Substitutions in a minibinder against an Aquificales chemotaxis transducer

The target is a methyl-accepting chemotaxis sensory transducer from Aquificales.

Target sequence, possibly a single domain: MKHIEKINEIKKMVENIKKIAKQSNLLALNAAIEAARVGEMGKGFSVVAGEFRKLADDTNKIAAEIGIIVNELQQELEKLEEKCKEKDNI

Starting minibinder sequence: SQEALKQSFIASLKGQLDILKALPDPSKLDKEIIKMLEKGIKLLEKTDGPLSKTTQDLIRAMIIVVNIWIDYVKAN

In silico complex, binder last:
Amino acid sequence: MKHIEKINEIKKMVENIKKIAKQSNLLALNAAIEAARVGEMGKGFSVVAGEFRKLADDTNKIAAEIGIIVNELQQELEKLEEKCKEKDNI
Amino acid sequence: SQEALKQSFIASLKGQLDILKALPDPSKLDKEIIKMLEKGIKLLEKTDGPLSKTTQDLIRAMIIVVNIWIDYVKAN
């Protein structure tokens, strides 16, 4: 199986992970806002919401890094393919 | 088990990290991948309890991409 097919699958995985992480971050933010509105009762819940938001943010950042590496890897594989065409023409 | 899965992921990332850190003249991309692997290990070590599906998918994607990169580096 060609690496190009795996790269396309990973790109789709990365985009889905980024969407879920962004949605999780927004959900955690709304939870933190609601916890702040209820005052003292919400302080423990606010801490948990903050921890969940940090996890979502870290997940999104790592997914973005994978996306950058996948793009660079794809460029290197395209260079190999172009090199093969050059050999055939020569 | 979920703890066995987490430790298997950590072991996989550490194995990849060892391979890349052993390179005598690491490229800029090698260094970026090393940093990403270190972040993945730290995220797994800081996570208590079961890993979410999203976290598992993130780590699987990381393992696959880095394996392809290692295969490319070994071939060239």

All structures and binding effects described here, however plausible, are computed rather than measured.

The first candidate is Leu43Gln, in the binder's second helix, where leucine rests against the target's Leu55. In this variant, predicted recognition of the target is poorer than in the starting design, which remains the working design. No reliable pose emerges, so the glutamine's contacts are unknown. A polar amide is presumably a poor partner for the target's hydrophobic leucine.

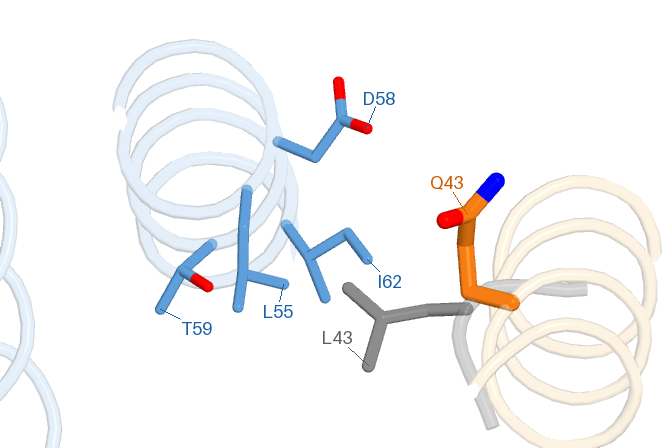
Leu43Gln is overlaid on the starting pose, with the old side chain gray, the new one orange, and target residues Leu55, Asp58, Thr59 and Ile62 blue. Throughout, dashed lines are the polar contacts of just the one model drawn; the discussion ignores those that don't recur across predictions.

Leu29Pro/Leu58Lys/Val65Met alters two helices. In the second, Leu29 touches the target's Ile69 and Glu72. In the third, Leu58 sits among the target's Ile17, Thr59, Ile62 and Ala63, and Val65 meets its Ile10 and Val70. Against the working design, this candidate likely loses on predicted binding. It cannot be placed on the target with confidence. Proline could disturb the helix, and lysine would bring a charge into largely nonpolar surroundings, but the effects cannot be separated.

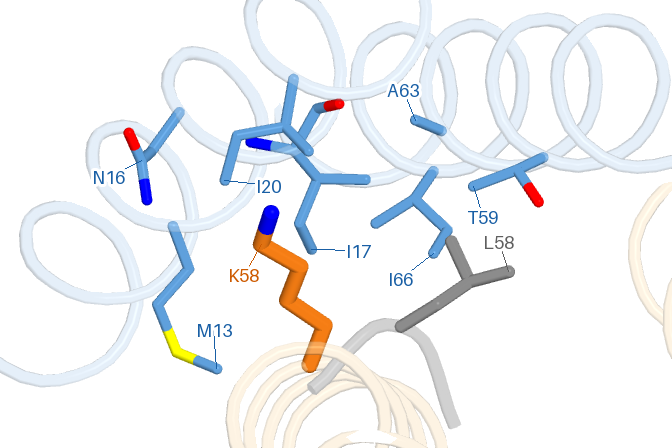
Leu58Lys is overlaid on the earlier pose among target residues Met13, Asn16, Ile17, Ile20, Thr59, Ala63 and Ile66.

Thr55Ile replaces a third-helix residue that has no consistent contact with the target. The variant probably binds better, as modelled. The isoleucine reaches the target's Leu55, and the binder's Leu58 picks up the target's Ile66. Exchanging a hydroxyl for hydrocarbon likely extends the hydrophobic face of the helix. Thr55Ile enters the working design.

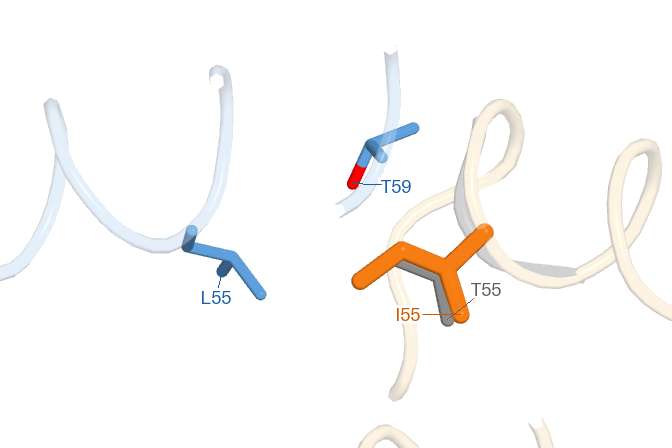
Thr55Ile is shown with target residues Leu55 and Thr59.

Trp69His lies farther along the third helix, where tryptophan leans on the target's Leu73. With this substitution, computed affinity will probably increase. Histidine touches the same leucine, so the contacts alone do not explain the gain. A compact, polar ring may fit this spot more comfortably than the bulky indole. Trp69His is carried forward.

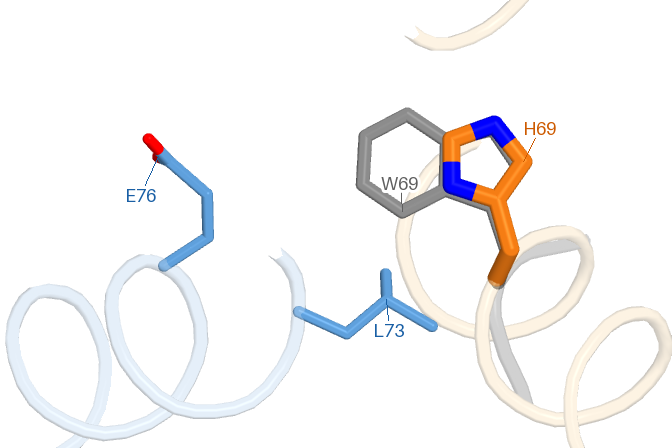
Trp69His is shown beside target residues Leu73 and Glu76.

Thr47His falls in a binder loop, where threonine only grazes the target's Leu55. The variant is predicted to be a better binder than the working design. Histidine makes the same glancing contact, and a salt bridge between the binder's Lys46 and the target's Asp58 disappears. Neither observation accounts for the improvement. Thr47His joins Thr55Ile and Trp69His in the working design.

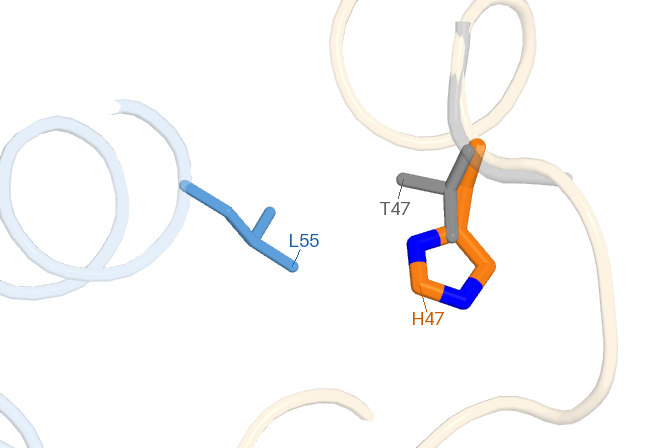
Thr47His is shown near target residue Leu55.

Ile68Tyr changes a third-helix residue that lies against the target's His3. Per the model, it probably lowers affinity a great deal. The binder adopts a different pose, with the tyrosine on the target's Ile20. The long aromatic side chain may be hard to accommodate in the original arrangement. The working design keeps Ile68.

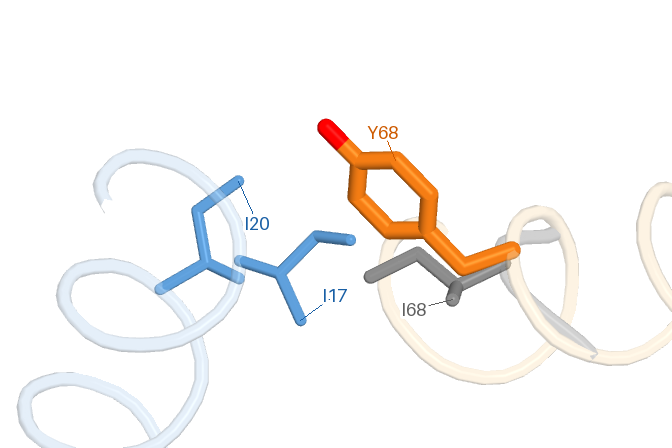
Ile68Tyr is shown with the binders superposed, near target residues Ile17 and Ile20.

Leu58Gly/Ile68Val/Asp71Ala is confined to the third helix. Leu58 nestles among the target's Ile17, Thr59, Ile62, Ala63 and Ile66, while the binder's Ile68 touches the target's His3 and Asp71 just brushes it. In this variant, predicted recognition is far poorer than in the working design. The binder moves, leaving Gly58 in faint contact with the target's Leu27, Ala31 and Phe52, Val68 on the target's Ile17, and Ala71 without a regular partner. Glycine removes a well-surrounded side chain and tends to destabilize helices, which makes it a plausible but unisolated cause. None of the three is kept.

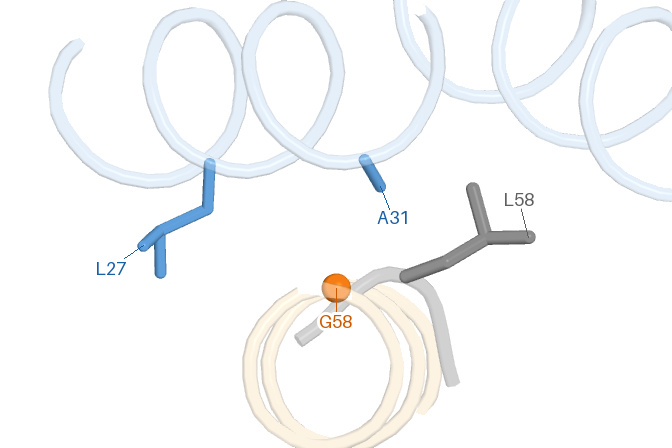
Leu58Gly is shown with the binders superposed, near target residues Leu27 and Ala31.

Leu43Ile exchanges the second-helix leucine that contacts the target's Leu55 for its isomer. Against the working design, it likely loses heavily on predicted binding. The pose changes, and the isoleucine lies against the target's Met41, Gly44 and Phe45. Since size and hydrophobicity are nearly unchanged, shape appears to matter here too: isoleucine branches closer to the backbone and may not fill the same space. Leu43 stays.

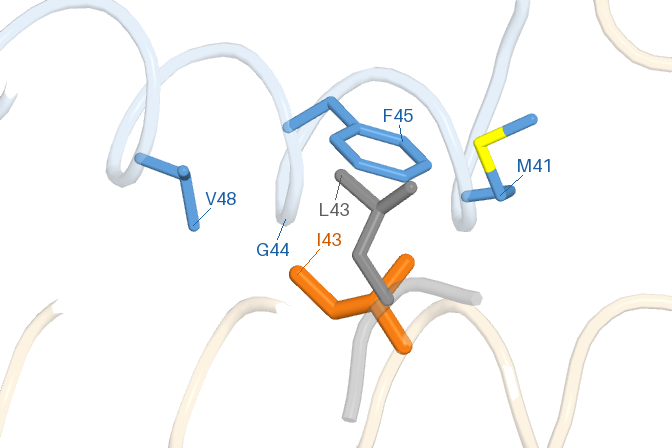
Leu43Ile is shown with the binders superposed, near target residues Met41, Gly44, Phe45 and Val48.

Tyr72Trp sits toward the end of the third helix, where tyrosine rests on the target's Glu76 and forms a hydrogen bond with it. The variant probably binds much worse, as modelled. Tryptophan still touches the target's Glu76 and reaches its Leu80, but the hydrogen bond is gone. These contacts do not clearly explain so large a drop, though the broad, rigid indole may fit awkwardly. The substitution is set aside.

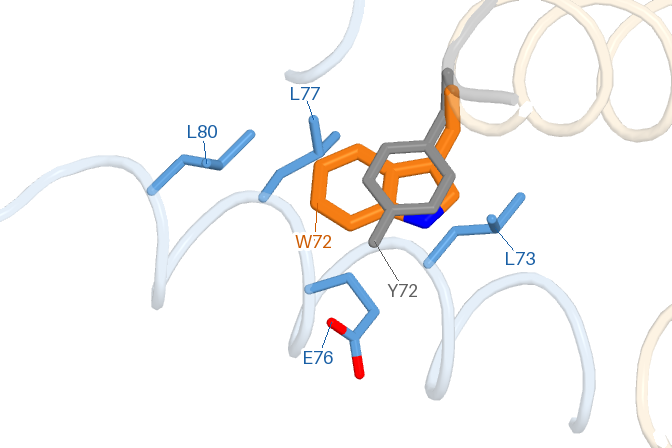
Tyr72Trp is shown with target residues Leu73, Glu76, Leu77 and Leu80.

Ile33Val/Ile64Val/Tyr72Met spans both contacting helices. Ile33, in the second, touches the target's Ile69. In the third, Ile64 meets the target's Lys6 and Ile10, and Tyr72 has its hydrogen bond to the target's Glu76. With these substitutions, computed affinity will probably increase. Both valines keep their predecessors' partners, and methionine lies along the target's Glu76 and Leu77 without the hydrogen bond. Elsewhere, the binder's Leu43, Asp57 and Val65 gain the target's Ile62, Met13 and Ile69 respectively, while the binder's Ala61 loses the target's Met13. Smaller or more flexible side chains may let the helices settle more snugly, but the credit belongs to the set. All three enter the working design.

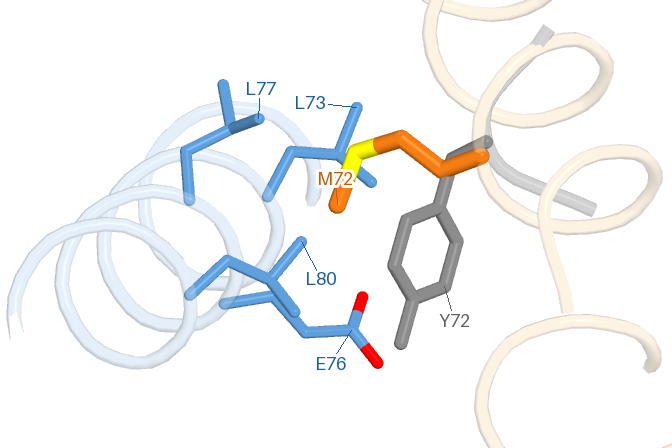
Tyr72Met is shown with target residues Leu73, Glu76, Leu77 and Leu80.

Lys39Glu reverses a charge in the second helix, where lysine touches the target's Ile62 and Glu65 and forms a salt bridge with the latter. The variant is predicted to be about as good a binder as the working design. Glutamate keeps the contact with the target's Ile62 but places a negative charge near its Glu65. The salt bridge therefore seems to contribute little, perhaps because water screens the charges. Lys39 is retained.

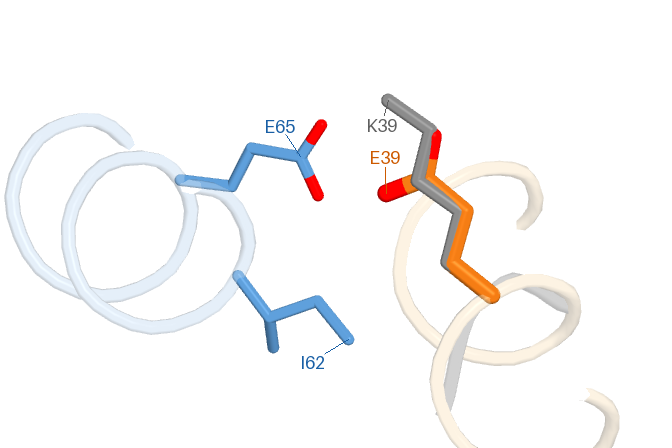
Lys39Glu is shown beside target residues Ile62 and Glu65.

Leu29His/Asp57Ser/Val64Gln changes one residue in the second helix and two in the third. Leu29 contacts the target's Ile69 and Glu72, Asp57 the target's Met13 and Ile17, and Val64 the target's Lys6 and Ile10. Per the model, the combination probably lowers affinity. The binder sits differently, with His29, Ser57 and Gln64 against the target's Asp58, Leu27 and Ile20 respectively. Making two hydrophobic contact residues polar may weaken the original arrangement, although no single substitution can be blamed. The working design is unchanged.

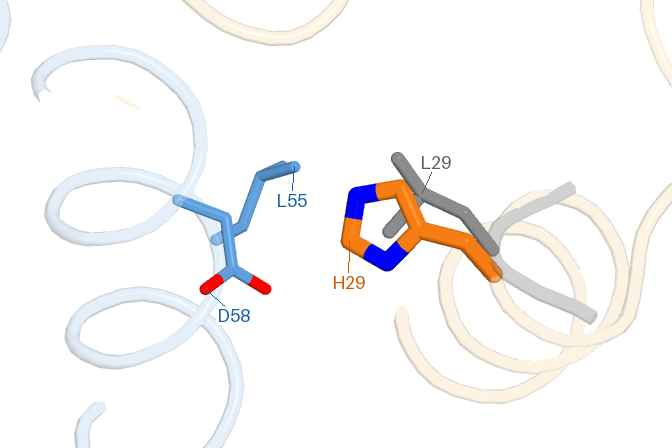
Leu29His is shown with the binders superposed, near target residues Leu55 and Asp58.

Thr54Met/Ile55Tyr/His69Met lies within the third helix. Thr54 touches the target's Ile17 and Ile20, Ile55 the target's Leu55, and His69 the target's Leu73. In this variant, predicted recognition is far poorer than in the working design. Met54 now meets the target's Ile20, Ala21 and Thr59, the other two positions keep their partners, and the binder's Leu43 loses the target's Ile62. Added bulk at binder positions 54 and 55 might wedge the helices away from the target, or the histidine ring may be missed. The set is not carried forward.

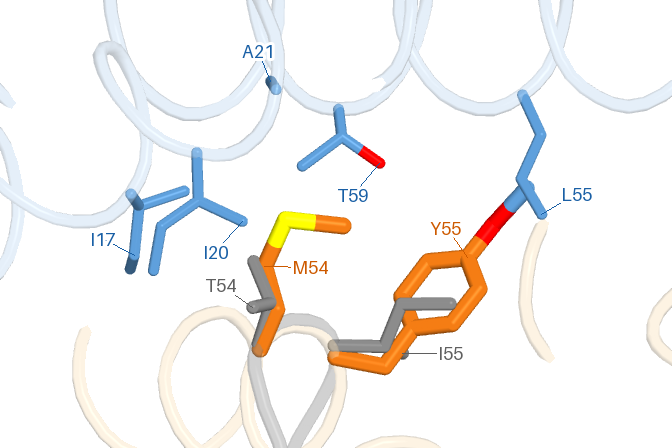
Thr54Met and Ile55Tyr are shown with target residues Ile17, Ile20, Ala21, Leu55 and Thr59.

Leu43Phe places an aromatic ring in the second helix, where leucine now contacts the target's Leu55 and Ile62. Against the working design, it likely loses by a wide margin on predicted binding. Phenylalanine finds no lasting contact, and the binder's Leu29, Met36 and Lys39 lose the target's Ile69, Glu65 and Ile62 respectively. The ring seems not to fit the leucine's space, loosening contacts along the helix. Leu43 is kept.

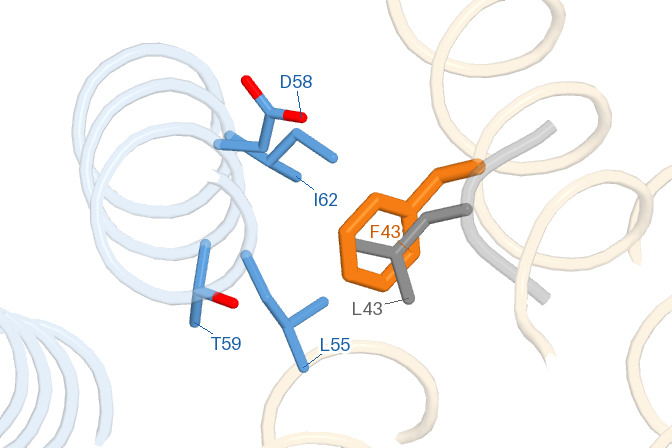
Leu43Phe is shown with target residues Leu55, Asp58, Thr59 and Ile62.

His69Val replaces the third-helix histidine that rests on the target's Leu73. The variant probably binds far worse, as modelled. Valine contacts the target's Ile66 in an altered pose. Together with Trp69His, this suggests that smallness alone is not what the position needs, and that a short, branched side chain lacks histidine's reach or polarity. His69 remains.

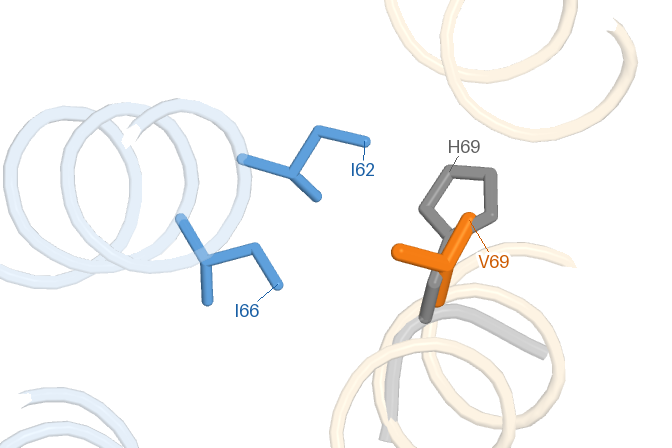
His69Val is shown with the binders superposed, near target residues Ile62 and Ile66.

Leu58Phe enlarges the third-helix residue surrounded by the target's Ile17, Thr59, Ile62, Ala63 and Ile66. With this substitution, computed affinity will probably decrease sharply. The binder relocates, and phenylalanine lies among the target's Ala28, Ala31, Val48, Ala49 and Phe52. The original pocket likely has room for leucine but not for an aromatic ring. Leu58 stays in the working design.

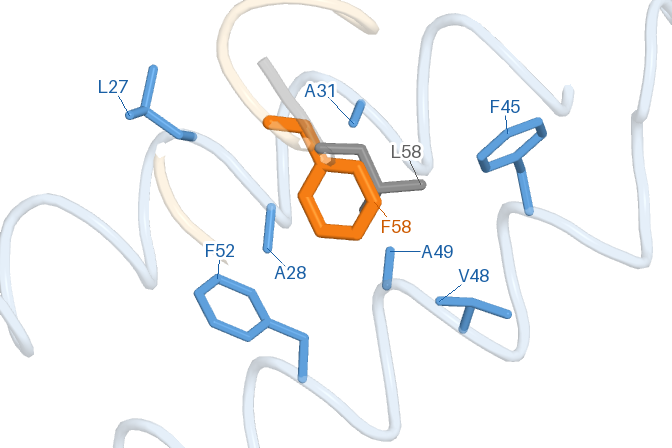
Leu58Phe is shown with the binders superposed, among target residues Leu27, Ala28, Ala31, Phe45, Val48, Ala49 and Phe52.

Leu43Tyr puts a phenol ring at the second-helix position facing the target's Leu55 and Ile62. The variant is predicted to be a much worse binder than the working design. Tyrosine touches the target's Phe45 instead, while the binder's Lys39, Thr54 and Asp57 lose the target's Ile62, Ile20 and Ile17 respectively. Taken with glutamine, isoleucine and phenylalanine, this points to a need for both leucine's shape and its nonpolar character. The substitution is not kept.

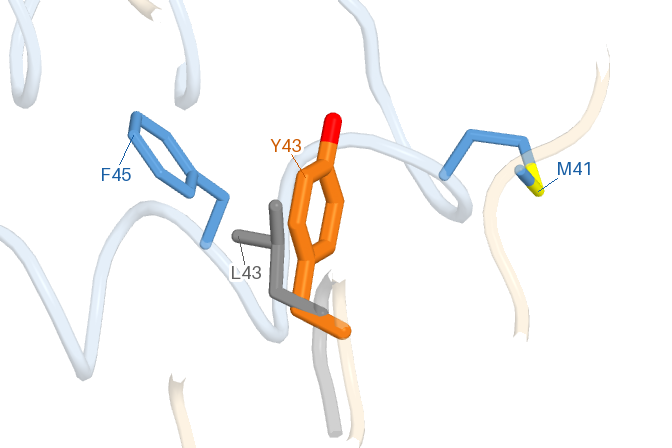
Leu43Tyr is shown with the binders superposed, near target residues Met41 and Phe45.

The best design in the series carries Ile33Val/Thr47His/Thr55Ile/Ile64Val/Trp69His/Tyr72Met. It is predicted to bind far better than the start, with a confidently modelled interface.

Final sequence: SQEALKQSFIASLKGQLDILKALPDPSKLDKEVIKMLEKGIKLLEKHDGPLSKTIQDLIRAMIVVVNIHIDMVKAN

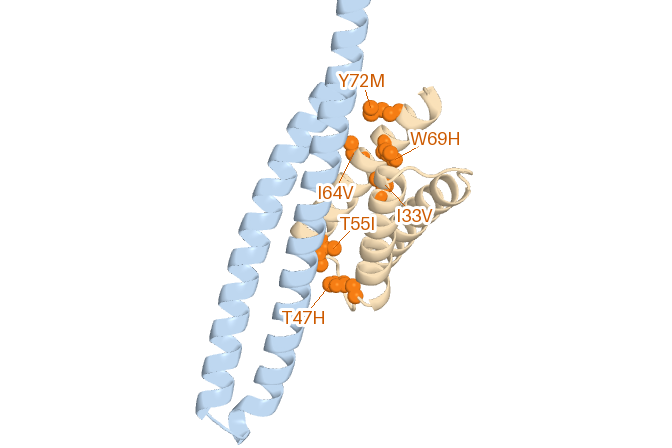
The whole final complex shows the target in pale blue and the binder in pale orange, with side chains that differ from the start as orange spheres.

The predictions favor a mostly aliphatic face, formed by the binder's second and third helices, laid along the target's helices. Leucine is preferred at binder position 43, against the target's Leu55 and Ile62, and at position 58, among the target's Ile17, Thr59, Ile62, Ala63 and Ile66. Isoleucine at binder position 55 extends that face. The binder's Leu29, Val33, Met36 and Val65 gather around the target's Ile69, and Val64 and Val65 cover the target's Ile10, though none of these positions is varied alone.

Near the target's His3 and Leu73, the predictions favor isoleucine over tyrosine at binder position 68, and histidine over tryptophan or valine at 69. Methionine suits position 72, at least alongside valines at 33 and 64, and histidine is preferred at loop position 47 for no evident reason. Charge pairing seems secondary, at least at position 39. The predictions argue against aromatic rings at binder positions 43 and 58, glutamine or even isoleucine at 43, and tryptophan at 72. On the weaker evidence of combined substitutions, they also discourage extra bulk at 54 and 55, and proline, glycine or polar residues in place of the leucines at 29 and 58.